Scientist: The target is an SCP2 domain-containing protein from a Gammaproteobacteria bacterium.

Target sequence: MSLNFPGIIKGPETLVAAAAPQALTANWVDLGDEQYVAGARRAGLWLTLDINDSTDARVRCLAKHESAGAEEYTLSIRTVGASDVKLEPEYFEFNVDEDCLMLLSVDLDGLVPYVQFQVQAGVVGATAGQIDAAYLTTAH

Starting minibinder: QRLRRLRRANNERLFAIARSERGLRELQRAAERLARRLSDRDSEATAAVTIDGLVVDVEAVRAPDGRVIYFRFRAPDPR

The two are predicted to dock like this:
Amino acid sequence: MSLNFPGIIKGPETLVAAAAPQALTANWVDLGDEQYVAGARRAGLWLTLDINDSTDARVRCLAKHESAGAEEYTLSIRTVGASDVKLEPEYFEFNVDEDCLMLLSVDLDGLVPYVQFQVQAGVVGATAGQIDAAYLTTAH
Amino acid sequence: QRLRRLRRANNERLFAIARSERGLRELQRAAERLARRLSDRDSEATAAVTIDGLVVDVEAVRAPDGRVIYFRFRAPDPR
């Protein structure tokens, strides 16, 4: 059995409120504030996406051992462990052609105390897509 | 343009459900139920759930190895 989604134990924590949506740009931008996730095995990132003219939305998770620490690395957002190749920086790219609500699972393995999510557009388009709201849930 | 407006209205109802802790837990429960079905065999990656009178389609988007990468939720036009 291969269940790779978090159960909600704690949350939701708001990363992006509907009153202040996060536009997608060609650069990585922070999606809300850094989050304390110590002890969680998994996190669920909830995204409401207004895609507009963008064609690709990307999300990455930067793990940190200390709050606002200089040492950071990118976590794999996918839970695919088929090849044991998990050391490279990764992002997840949503192939969405319309507005939707998404739940993305992130493995933390109980070893990551802080995370910073970031978003980007692969193709911004004439009217950039945006994240209308984002929430974080965690499970242990 | 009209299609975008209709889809936006449907999504706004869904997004409102997702703004409450109760609604978010209902959506996650639906995703969990779908995922449990997928772990038994090569089964369909979609299901429907009704929350607050809104029919919500849930889709499990999977990697080539069968693991669920993310869930997508949509509120199609009821017919």

Colleague: All structures and effects on binding here come from computation, not from experiment.

Scientist: In the binder's second helix, Leu14 rests against the target's Leu101. What does L14A do?

Colleague: Predicted affinity falls. Ala14 makes no lasting contact with the target, probably because a methyl group is too short to reach that hydrophobic strand residue.

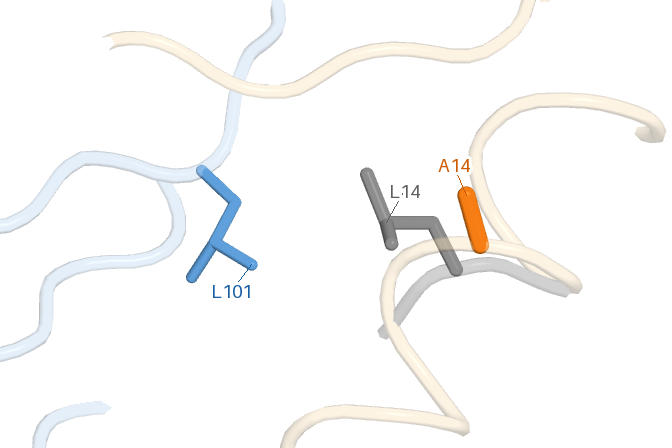
L14A beside the target's Leu101, with the old side chain gray, the new one orange and target residues blue. Here and below, any dashes link polar atoms that lie close in one sampled model; only those that persist from model to model count as bonds in the text.

Scientist: The binder's Ala18, a turn further along, also touches target Leu101. What about A18I?

Colleague: It is predicted to bind worse. Ile18 reaches the target's Trp46 as well as Leu101, but the binder shifts, gaining contacts around target Tyr135 and losing others with Cys100, Pro12 and Phe92. The branched side chain may be too bulky for the original fit.

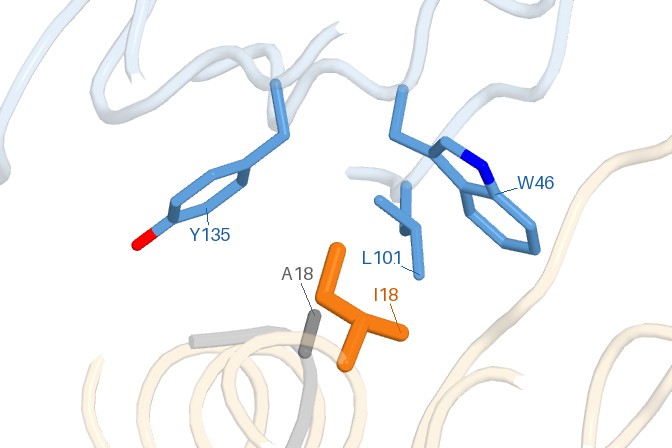
A18I with the target's Trp46, Leu101 and Tyr135.

Scientist: Next is R19F with L27S. The binder's Arg19 grazes target Ala18 and Tyr135, while Leu27, in the third helix, lies against target Trp46.

Colleague: The pair is predicted to be harmful. Phe19 meets Trp46 and Tyr135, and Ser27 still touches Trp46, but the binder moves and loses a contact each with target Leu101 and Pro12. Serine offers tryptophan less hydrophobic surface than leucine, though either replacement could be responsible.

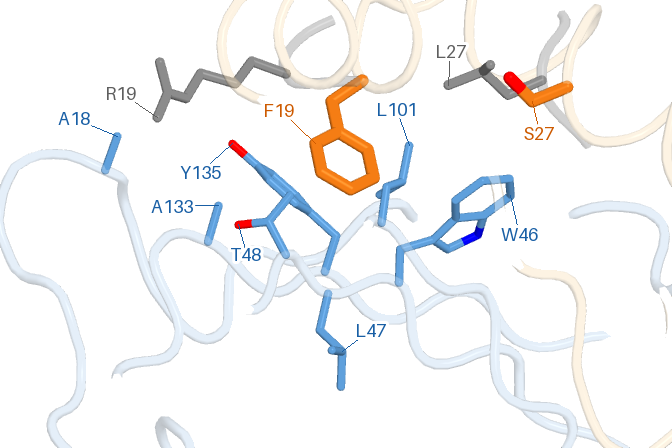
R19F and L27S with target residues including Trp46, Leu101 and Tyr135.

Scientist: Arg74, on the binder's third strand, forms a salt bridge with target Glu98. How does R74T fare?

Colleague: Predicted affinity hardly changes. Thr74 only brushes the target's Glu98, Asp99 and Cys100, so the bridge appears dispensable. Water often competes for such charge pairs. The starting design remains the current lead.

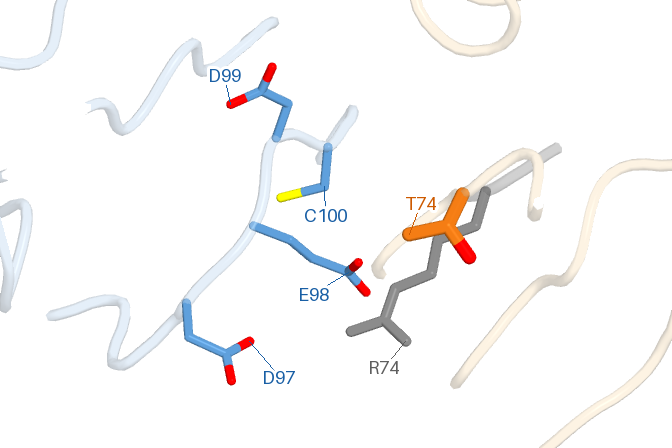
R74T near the target's Asp97, Glu98, Asp99 and Cys100.

Scientist: What about R7N with R19I? Arg7, in the binder's first helix, just reaches target Glu98, and Arg19 has its light contacts with target Ala18 and Tyr135.

Colleague: Predicted affinity falls sharply. Asn7 has no stable partner, Ile19 sits against Tyr135, and the binder changes position. These contacts don't explain so large a loss, and neither replacement can be singled out.

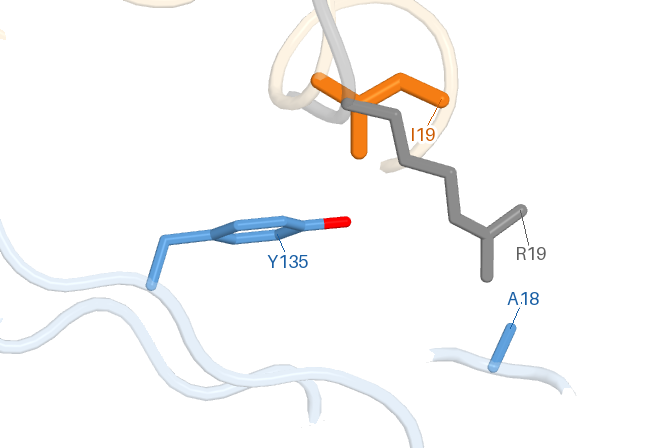
R19I with the target's Ala18 and Tyr135.

Scientist: Phe73, on the binder's third strand, packs against target Trp46 and Leu101, and its backbone hydrogen-bonds with Leu101. What happens with F73V?

Colleague: This variant is predicted to bind much worse. Val73 holds neither the packing nor the hydrogen bond, and as the binder shifts, the same strand loses its contacts with target Phe92 and Phe94. The ring probably fills a hydrophobic space that helps seat the whole strand.

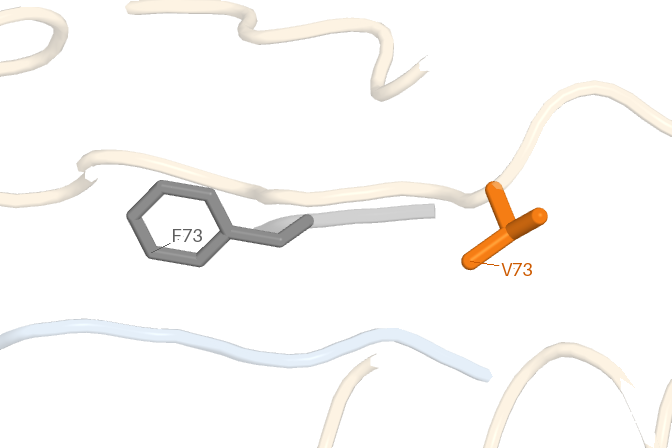
F73V, with the old binder laid onto the new pose and no target residue close enough to draw.

Scientist: Now R67D and I69L together. The binder's loop residue Arg67 skims target Thr79 and Val80, and Ile69, on the third strand, contacts target Arg78 and Phe92.

Colleague: Predicted affinity rises, and this variant becomes the current lead. Asp67 forms a salt bridge with target Arg42. Leu69 keeps the Arg78 contact, gives up Phe92 and adds a backbone hydrogen bond with target Ser105. A negative charge may suit the nearby arginines, and the strand pairing extends, but the two contributions can't be separated.

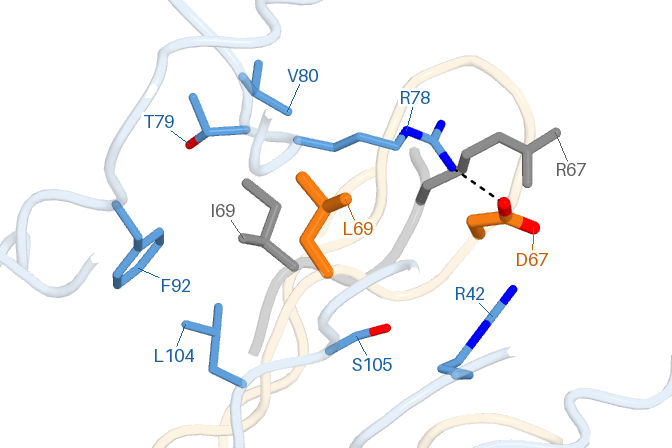
R67D and I69L with target residues including Arg42, Arg78, Phe92 and Ser105.

Scientist: Starting from that lead, what does L24F do? Leu24, in the binder's third helix, touches target Pro12 and Trp46.

Colleague: It is predicted to be very harmful. Phe24 keeps Trp46 but trades Pro12 for the target's Ile8 and Thr137. The binder shifts, and despite new contacts elsewhere, its Phe15 leaves target Cys100 and its Ala18 leaves target Leu101. The ring seems too large to fit without disturbing the second helix.

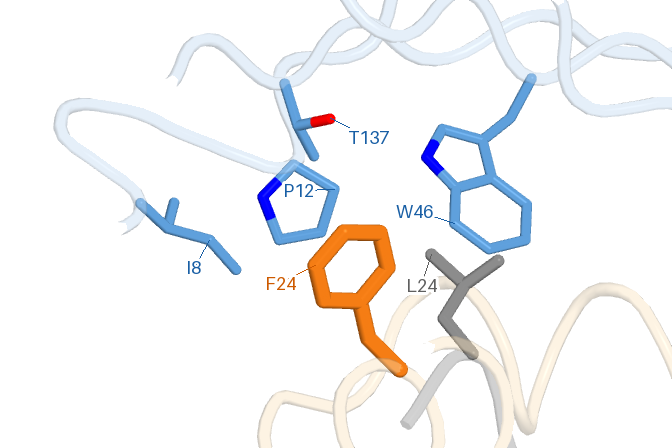
L24F with the target's Ile8, Pro12, Trp46 and Thr137.

Scientist: And A18I combined with F73Y? Both binder positions contact target Leu101, and Phe73 also has Trp46 and its backbone hydrogen bond.

Colleague: Predicted affinity drops steeply. The complex has no reliable modelled arrangement, so I can't describe new contacts. A18I was already unfavorable alone, and burying a tyrosine hydroxyl could add a cost, but that is conjecture.

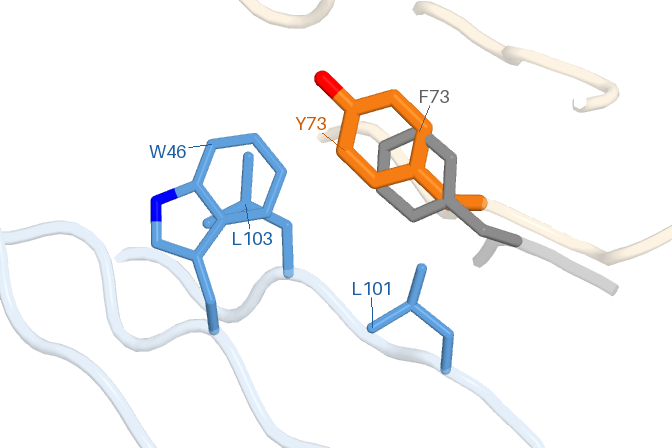
F73Y with the target's Trp46, Leu101 and Leu103.

Scientist: The binder's Leu69 leans on target Arg78 and pairs its backbone with Ser105. What comes of L69A?

Colleague: The replacement is predicted to be harmless, though no improvement, so Leu69 stays. Ala69 preserves both interactions, and the binder's Ala63 also reaches Arg78. Backbone pairing probably matters more here than side-chain size.

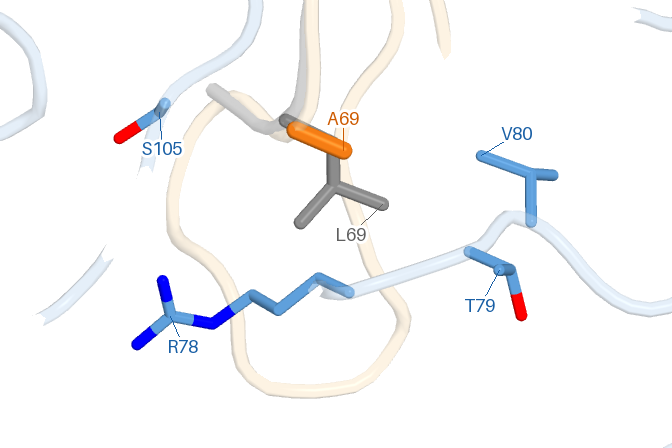
L69A with the target's Arg78, Thr79, Val80 and Ser105.

Scientist: What about F73I, at the binder phenylalanine that touches target Trp46 and Leu101?

Colleague: It is predicted to bind worse, although the loss is smaller than the earlier one with valine. Ile73 retains both contacts and the backbone hydrogen bond to Leu101. Isoleucine presumably fills more of the space than valine does, yet lacks phenylalanine's broad, flat face.

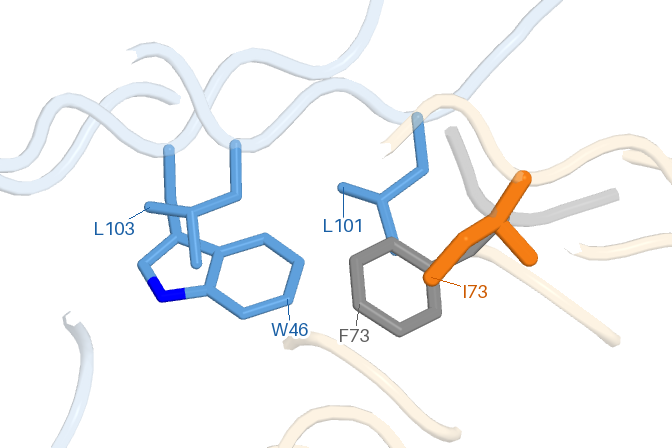
F73I with the target's Trp46, Leu101 and Leu103.

Scientist: In the current lead, the binder's loop residue Val68 makes only glancing contact with target Ser105. How does V68T do?

Colleague: Predicted affinity falls a long way. Thr68 settles against target Thr79, and the binder's Tyr70 loses target Leu104. Swapping a methyl for a hydroxyl may disturb the entry into the paired strand, though the contacts don't fully account for the size of the effect.

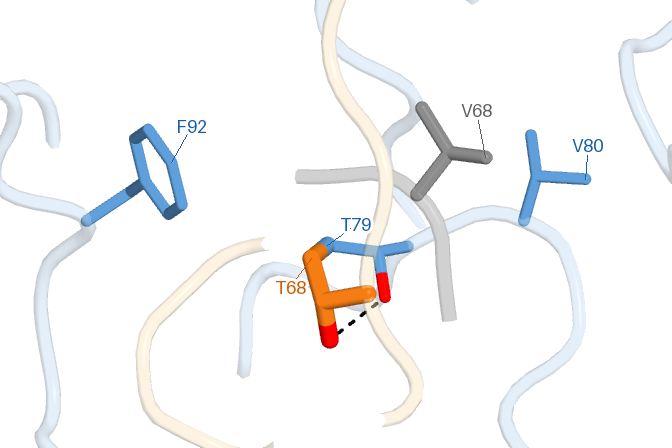
V68T near the target's Thr79, Val80 and Phe92, with the old binder laid onto the new pose.

Scientist: Gly66, in the same binder loop, has no regular contact with the target. And G66N?

Colleague: Predicted binding stays about level, and the current lead is kept. Asn66 finds no steady partner either. Asparagine can adopt many of the turn conformations that glycine does, which may explain the tolerance.

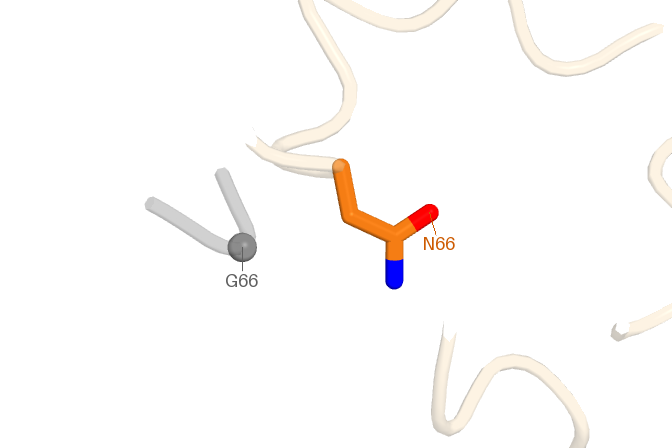
G66N, with the old binder laid onto the new pose and no target residue within drawing range.

Scientist: What does L24Y do to the binder leucine that contacts target Pro12 and Trp46?

Colleague: This variant is predicted to bind far worse. Tyr24 touches target Trp46 and Thr137 instead. As with phenylalanine, the binder's Phe15 loses target Cys100 and its Ala18 loses target Leu101. That shared pattern points to ring bulk rather than the hydroxyl.

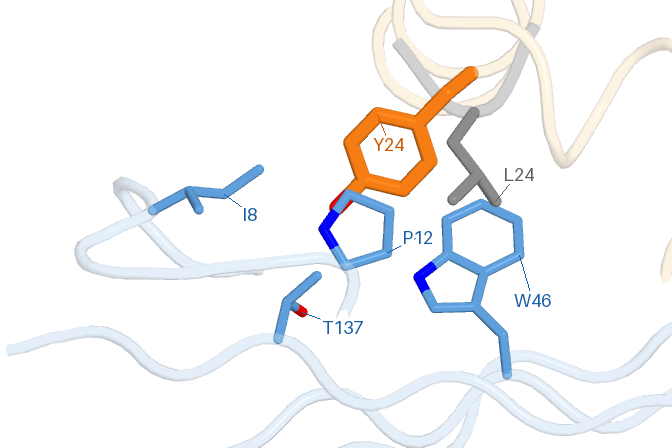
L24Y with the target's Ile8, Pro12, Trp46 and Thr137.

Scientist: In the current lead, the binder's Arg7 and Arg74 both form salt bridges with target Glu98. What happens with R7A and R74H together?

Colleague: Predicted affinity is essentially unchanged, and both arginines stay. Neither Ala7 nor His74 keeps a steady hold on the target. In line with R74T, this suggests that charge pairing with Glu98 contributes little.

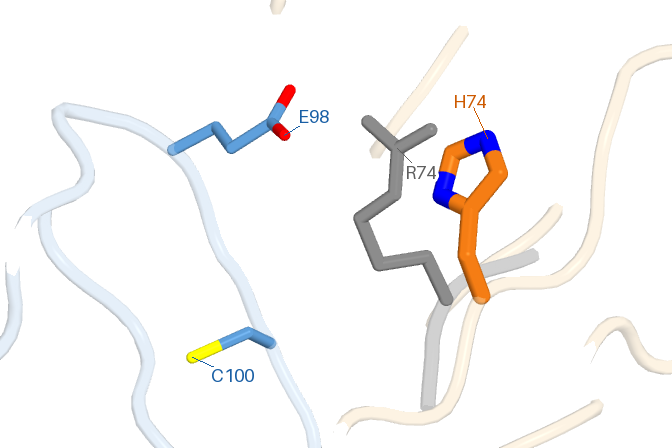
R74H near the target's Glu98 and Cys100.

Scientist: Asn11, in the binder's second helix, sits against target Asp99. What about N11M?

Colleague: It is predicted to be helpful and becomes the current lead. Met11 keeps Asp99 and also reaches target Cys100. Elsewhere, the binder's Arg5 gains a salt bridge with target Asp50 and a hydrogen bond with Asn52. Methionine's long, flexible, nonpolar side chain probably extends the hydrophobic patch without crowding it.

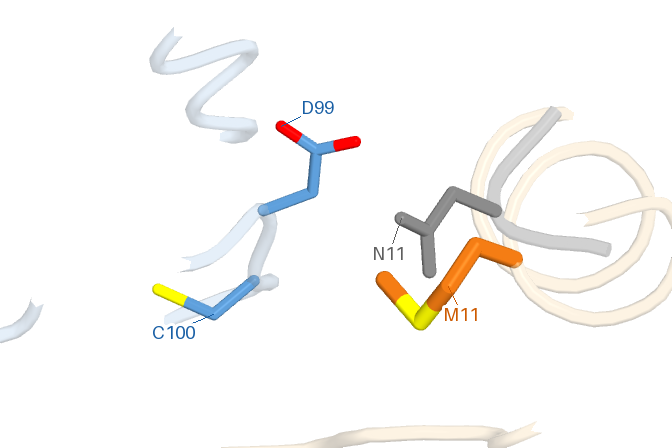
N11M with the target's Asp99 and Cys100.

Scientist: Which design comes out best overall?

Colleague: The one carrying N11M, R67D and I69L, which is predicted to bind far better than the start. In its confidently modelled interface, the binder's Asp67 pairs with target Arg78 rather than Arg42, so its exact partner is uncertain.

Final sequence: QRLRRLRRANMERLFAIARSERGLRELQRAAERLARRLSDRDSEATAAVTIDGLVVDVEAVRAPDGDVLYFRFRAPDPR

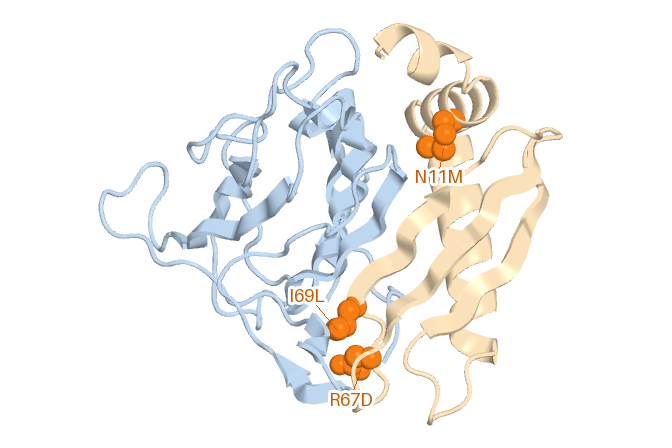
The final complex, with the target pale blue, the binder pale orange and side chains that differ from the start as orange spheres.

Scientist: So what does this target want from a binder?

Colleague: The predictions favor a binder strand whose residues 69, 71 and 73 pair through their backbones with target Ser105, Leu103 and Leu101, alongside hydrophobic cover for target Trp46 and Leu101. On the binder, that means phenylalanine at 73, leucine at 14 and 24, a small alanine at 18, methionine at 11 and valine at 68. Aspartate at 67 near the target's arginines looks favorable, though it was only tried together with I69L. Positions 66 and 69 tolerate some change, and the salt bridges to target Glu98 seem optional.

The predictions disfavor aromatic rings at binder position 24, extra bulk at 18, smaller side chains at 14 or 73, and threonine at 68. Both variants that made position 19 hydrophobic also did worse, though each carried a second replacement.